User: The target is a bacterial 4-fold beta flower domain-containing protein.

Target sequence: MEISLFNKSGKPVAYIAADGKTIYLWDGRPVAYVSEDKVYDWNGRQLGWFNNGTIFDIYGLRSGFIRSKSPIATEMEPLKPQKHLKPAKGERQSQVLKPVLCYGYSSKNLEDLLEAGGQR

Starting nanobody, numbered sequentially: DVQLVESGGGLVQAGGSLRVSCAASGRTDSRPVMGWFRQAPGKEREFVAAIIWNLGITYYADSVKGRFTISRDSAKNTVYLQMNSLKPEDTAVYYCAAQESVYDTDRMYERDVDYWGQGTQVTVSS

Predicted complex (target, then binder):
Amino acid sequence: MEISLFNKSGKPVAYIAADGKTIYLWDGRPVAYVSEDKVYDWNGRQLGWFNNGTIFDIYGLRSGFIRSKSPIATEMEPLKPQKHLKPAKGERQSQVLKPVLCYGYSSKNLEDLLEAGGQR
Amino acid sequence: DVQLVESGGGLVQAGGSLRVSCAASGRTDSRPVMGWFRQAPGKEREFVAAIIWNLGITYYADSVKGRFTISRDSAKNTVYLQMNSLKPEDTAVYYCAAQESVYDTDRMYERDVDYWGQGTQVTVSS
């Protein structure tokens, strides 16, 4: 079972695969993965934080949500295209200093945060 | 292959607390979901709690919500069940369980469990 991720407008733009860690954009491109409280791209760059069903940008501001954690009404999920093949994981960066995680919204939509880290 | 070993069971008075542990061995990417079931004498095994390892998302059976907390420690490759406000009805053998995939986002079902521990006895006396 896949876990839908919604942006701050309540739109389903990504999902976590049944492996419980890989993040795909809705179009099936693998762009990130979750490791404990951190979200990484495939080159090992940290994109943000994951805490209790919320994705935060690197500054600790909210960018995305699972359905049960969305602060606004969520839209119905469309059909998912076929997943693309996952790339090999790159070496992770050194640990980034964790900010205070806040209720404020990120300036980036979730899909933009995830694309900015991923190379295709 | 994954092996699960429970520990920390014992005898405790009603109202007391106890923490059981489940140490996992083998491949960590083979068990994205871990959790606990329990079986009281003469009853079927029932779901207690689960955690999605890489996400930290937790689920609880209604009978234990607010009293039990599941957590994990990645450095020790271990899942914990902290049991507070224990009742005699909590007396059971507690089994660690793991799944190779996320099947559900609200509980574990016994038929979807891929790996079981041997169980640890928890006895709550009045």

Advisor: Every structure and outcome here is a prediction, and none rests on measured binding.

User: The first step is I52→L, in the binder's CDR2. How does it fare?

Advisor: It ranks lower, so the starting design stays the baseline. I52 grazes the target's I3 and G20, while leucine reaches only I3. The pose shifts, costing the binder's L55 its packing on G20 and its N54 a backbone hydrogen bond to E36. Moving the side chain's branch point may disturb how the loop sits.

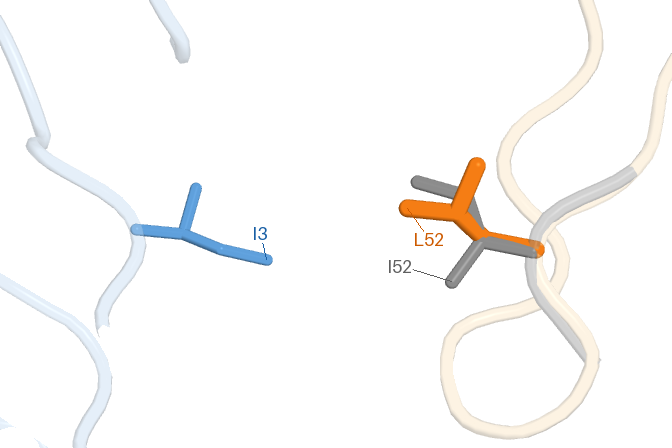
I52→L near target I3, with the old binder laid onto the new pose, the old side chain gray, the new one orange and target residues blue. Only one of the repeated predictions is pictured each time, with dashes for its possible hydrogen bonds; the text follows the consensus of the predictions, so the two can differ.

User: What about L55→R, in the same loop?

Advisor: That comes out far behind in the prediction. L55 rests against the target's I16, G20, V34 and F50, and with arginine there is no reliable pose. This largely hydrophobic patch probably cannot accommodate a charge.

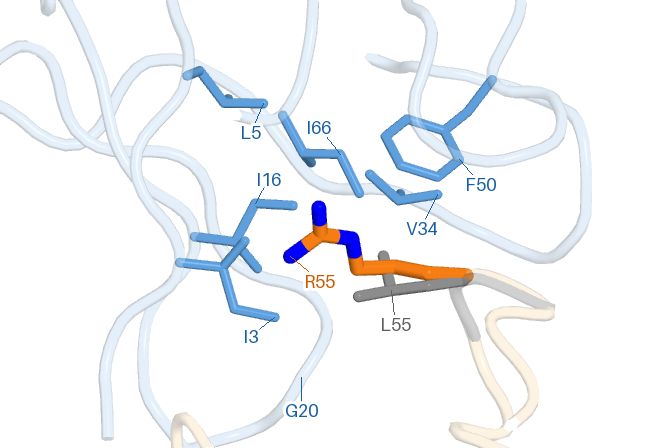
L55→R laid onto the earlier pose, among target residues including I16, V34 and F50.

User: And L55→S?

Advisor: Serine also ranks far lower, again without a trustworthy pose. Small and polar, it presumably leaves bare the patch that leucine covers, so avoiding charge is not enough.

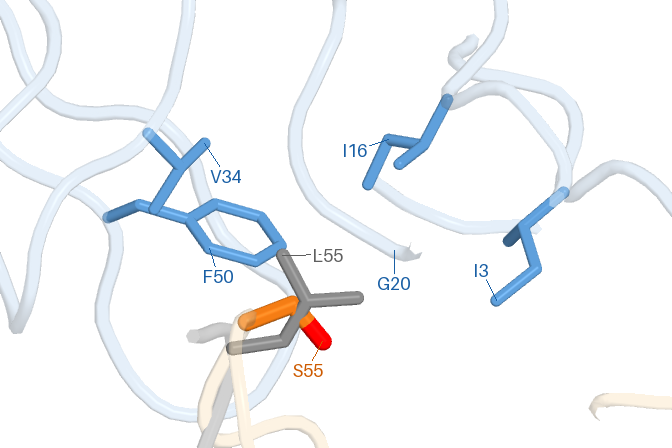
L55→S with target I3, I16, G20, V34 and F50.

User: What does D29→E do in CDR1?

Advisor: It comes out behind. D29 only brushes the target's K21, and the longer glutamate forms a salt bridge with it. However, the binder's N54 and S74 lose their hydrogen bonds to E36, and its S101 loses one to the backbone of A18. Those losses may outweigh the new charge pair.

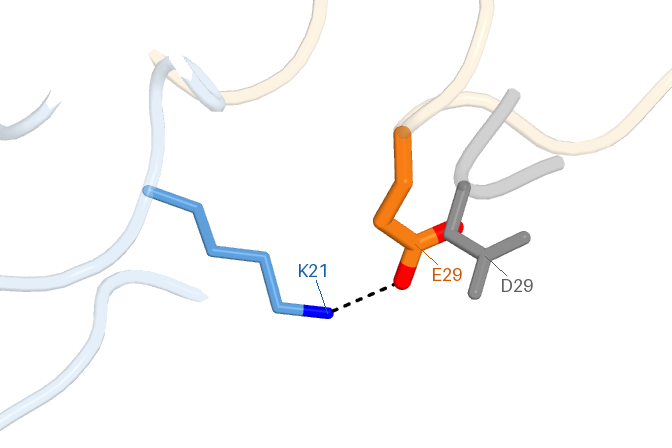
D29→E beside target K21.

User: Next is I57→F, in CDR2.

Advisor: The variant ranks far lower. I57 lies against the target's F50, but with phenylalanine the complex cannot be modelled with confidence. The rigid ring may be too bulky there, though no dependable contacts exist to confirm that.

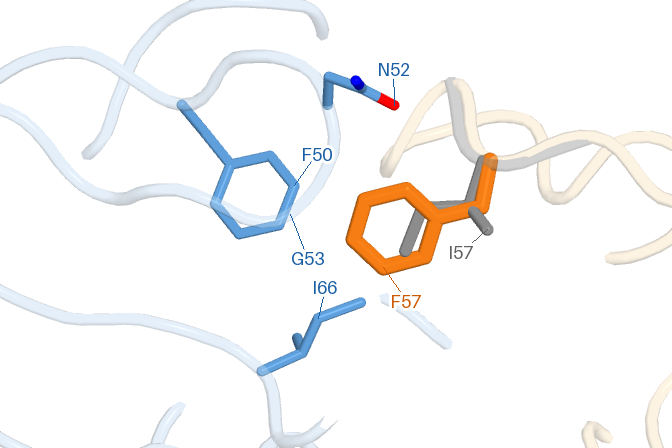
I57→F laid onto the earlier pose, with target F50, N52, G53 and I66.

User: How does S101→L in CDR3 turn out?

Advisor: It comes out ahead and becomes the baseline. Serine's hydrogen bond to the backbone of target A18 disappears, and leucine hardly touches that residue. Nearby, the binder's V102 gains packing on I3 and G20, and its D104 takes over from V102 in bonding to the backbone of M1. The benefit probably comes from this resettling of the loop.

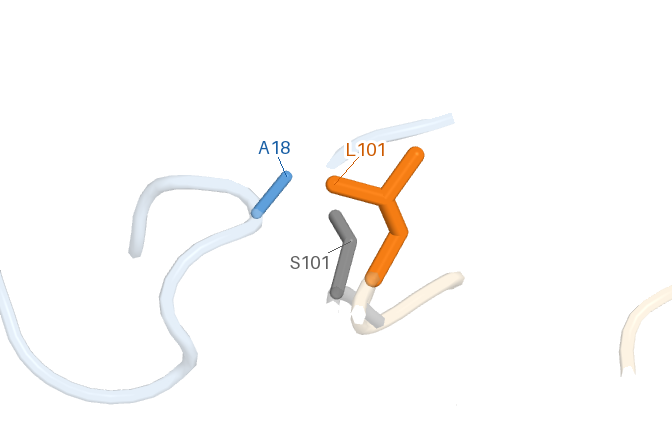
S101→L beside target A18.

User: What happens with D104→Y, further along CDR3?

Advisor: It falls far behind. D104 makes that backbone bond with the target's M1, leans on I3 and forms a salt bridge with R67. Tyrosine keeps only a faint touch on M1, and the binder's V102 comes away from I3 and G20. An uncharged ring seems a poor substitute for an acid facing arginine.

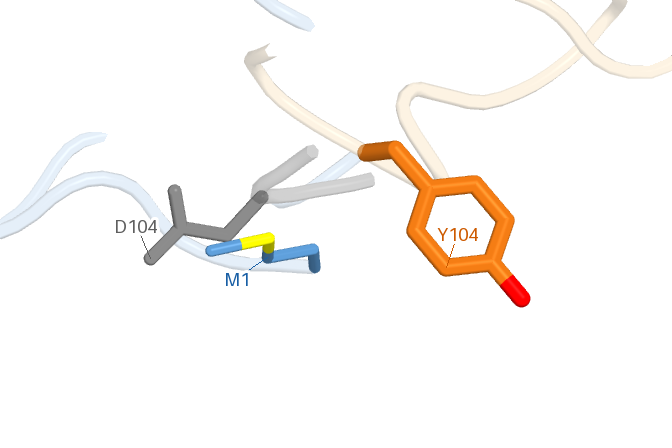
D104→Y near target M1, with the old binder laid onto the new pose.

User: And N54→R, in CDR2?

Advisor: The prediction ranks it far lower. N54 packs against the target's K21. Arginine hydrogen-bonds to the backbone of D19 but brings its positive charge close to that lysine. The pose moves, and the binder's L55 loses G20 and V34, plausibly because repulsion displaces the loop.

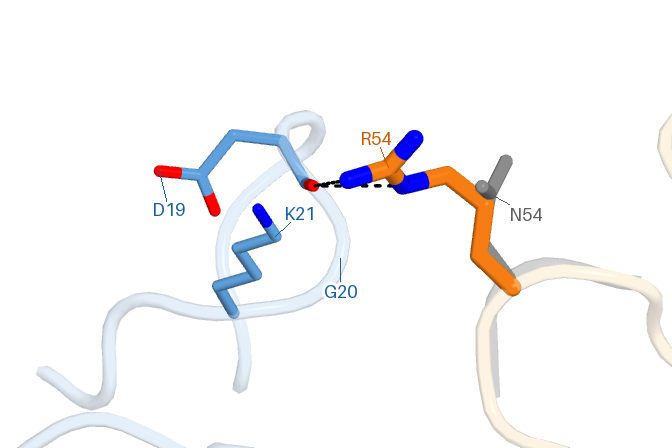
N54→R with target D19, G20 and K21, the old binder laid onto the new pose.

User: What about D104→E?

Advisor: This mutation ranks higher and joins S101→L in the baseline. Glutamate preserves aspartate's contacts with the target's M1, I3 and R67, and adds a hydrogen bond to the backbone of S4. It also lies near the target's negatively charged E77, but the extra reach appears to be worth that cost.

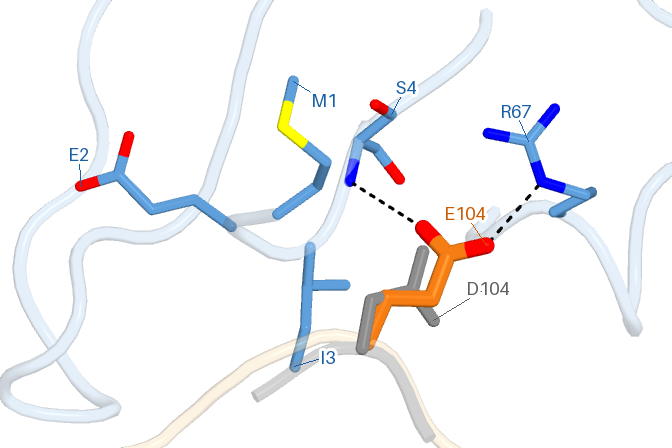
D104→E with target M1, E2, I3, S4 and R67.

User: How does I52→A do?

Advisor: It comes out far behind, with no dependable pose. I52 only skims the target's I3, so direct contact hardly explains the drop. Its bulk may instead support the shape of CDR2.

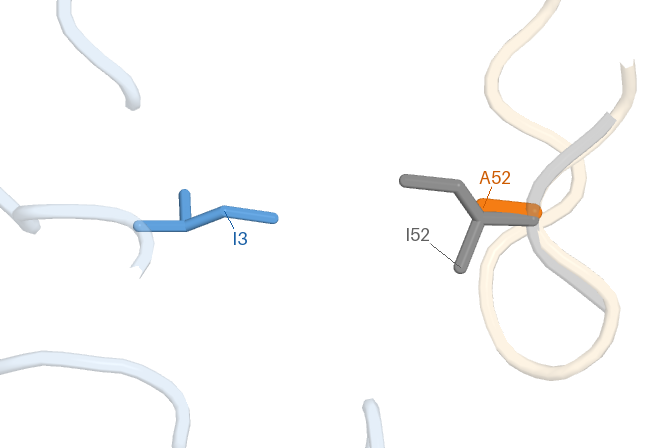
I52→A laid onto the earlier pose, near target I3.

User: Next comes N54→Y.

Advisor: Tyrosine comes out ahead and is carried forward. It retains asparagine's packing on the target's K21 and extends it to G20. A neutral ring can lie along lysine's hydrocarbon stem and over glycine's exposed backbone, which likely adds contact without arginine's repulsion.

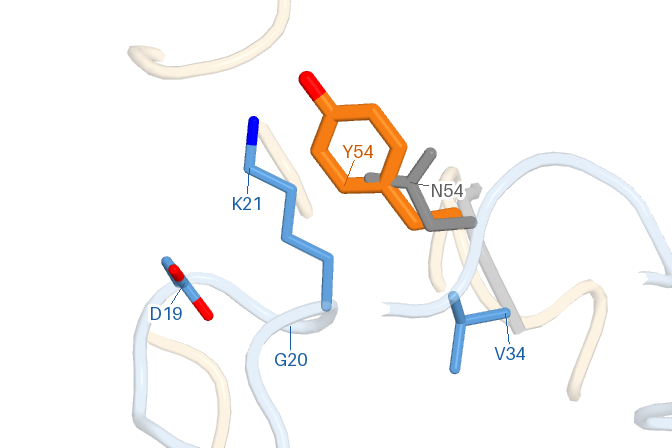
N54→Y with target D19, G20, K21 and V34.

User: What does I52→L do on this baseline?

Advisor: It ranks about level, and isoleucine stays. Leucine again keeps the light touch on target I3 and gives up G20. The binder's P32 gains packing on D19, while its D29 loses a salt bridge that the baseline makes with K21. The same mutation ranked lower earlier, so its effect seems to depend on the surrounding residues.

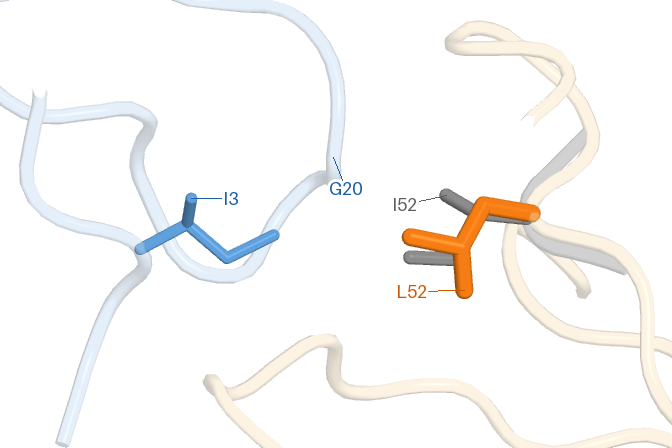
I52→L with target I3 and G20.

User: And L55→F?

Advisor: It ranks lower. Phenylalanine covers the same target patch as leucine and also reaches K21 and I23. Yet the binder's Y54 loses G20, and its D29 loses the salt bridge to K21. The larger ring may crowd its neighbours out of their contacts.

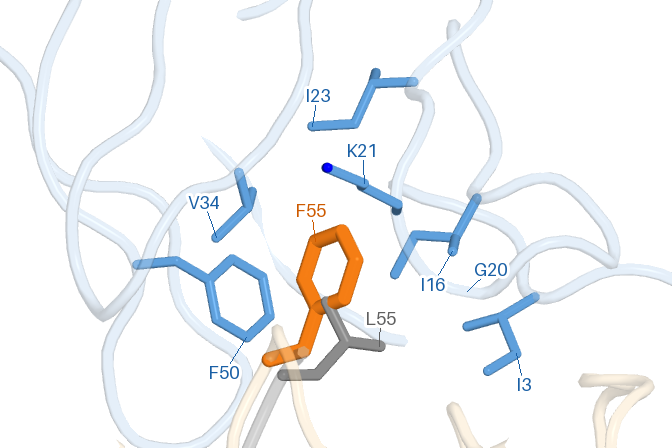
L55→F among target residues including I16, K21, I23, V34 and F50.

User: What about L101→M, in CDR3?

Advisor: The ranking is essentially unchanged, so leucine remains. Methionine packs against the target's A18, which leucine only grazes, but gains no clear advantage. This fits the idea that the position matters more for seating the loop than for direct contact.

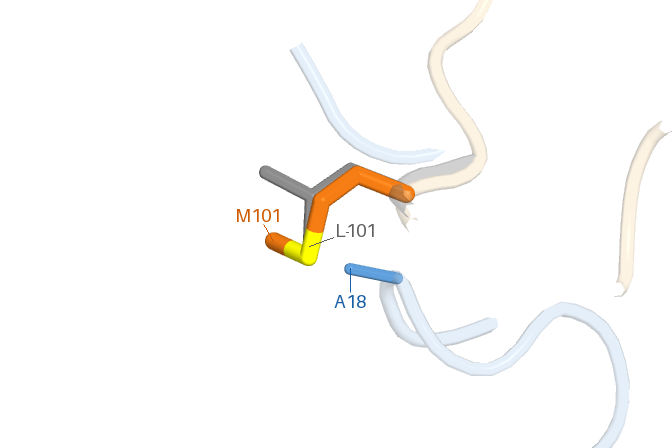
L101→M beside target A18.

User: How does Y103→R fare?

Advisor: It comes out about even and is not kept. Tyrosine lightly touches the target's M1, E2 and I3, and arginine brushes just M1 and I3, forming no salt bridge with E2. This side chain seems peripheral to the interface.

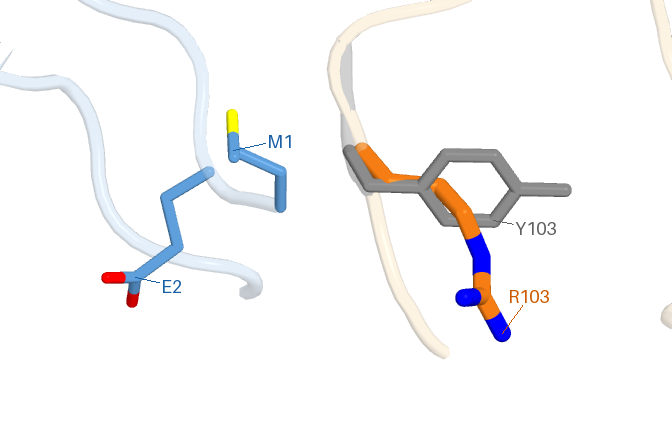
Y103→R with target M1 and E2.

User: Which design is best overall?

Advisor: The one carrying N54→Y + S101→L + D104→E. It ranks far higher than the start, and its interface is predicted with confidence.

Final sequence: DVQLVESGGGLVQAGGSLRVSCAASGRTDSRPVMGWFRQAPGKEREFVAAIIWYLGITYYADSVKGRFTISRDSAKNTVYLQMNSLKPEDTAVYYCAAQELVYETDRMYERDVDYWGQGTQVTVSS

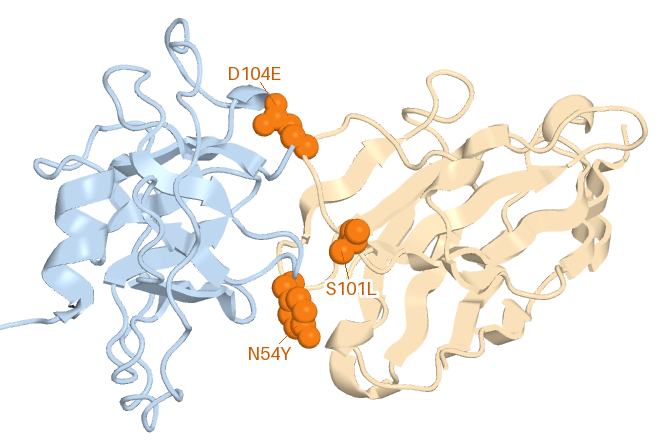
The final complex, with the target pale blue, the binder pale orange and the side chains that differ from the start as orange spheres.

User: What does this target want from a binder?

Advisor: In CDR2, the predictions favor leucine at 55 on the target's I16, G20, V34 and F50, with isoleucine at 57 also against F50. A neutral aromatic at 54 suits the target's G20 and K21, and CDR1's D29 pairs with that lysine. Position 52 appears to need a bulky aliphatic residue despite its slight contact.

In CDR3, they favor leucine or methionine at 101, beside a V102 that rests on the target's I3, A18 and G20 and bonds to the backbone of A18. Position 104 does best with glutamate, which pairs with the target's R67 and hydrogen-bonds to the backbone at M1 and S4.

They disfavor arginine at 54, charged or small polar residues at 55, shrinking 52 to alanine, and aromatic rings at 55, 57 or 104. An added contact, as with E29 or F55, can still leave a design behind when existing ones are lost.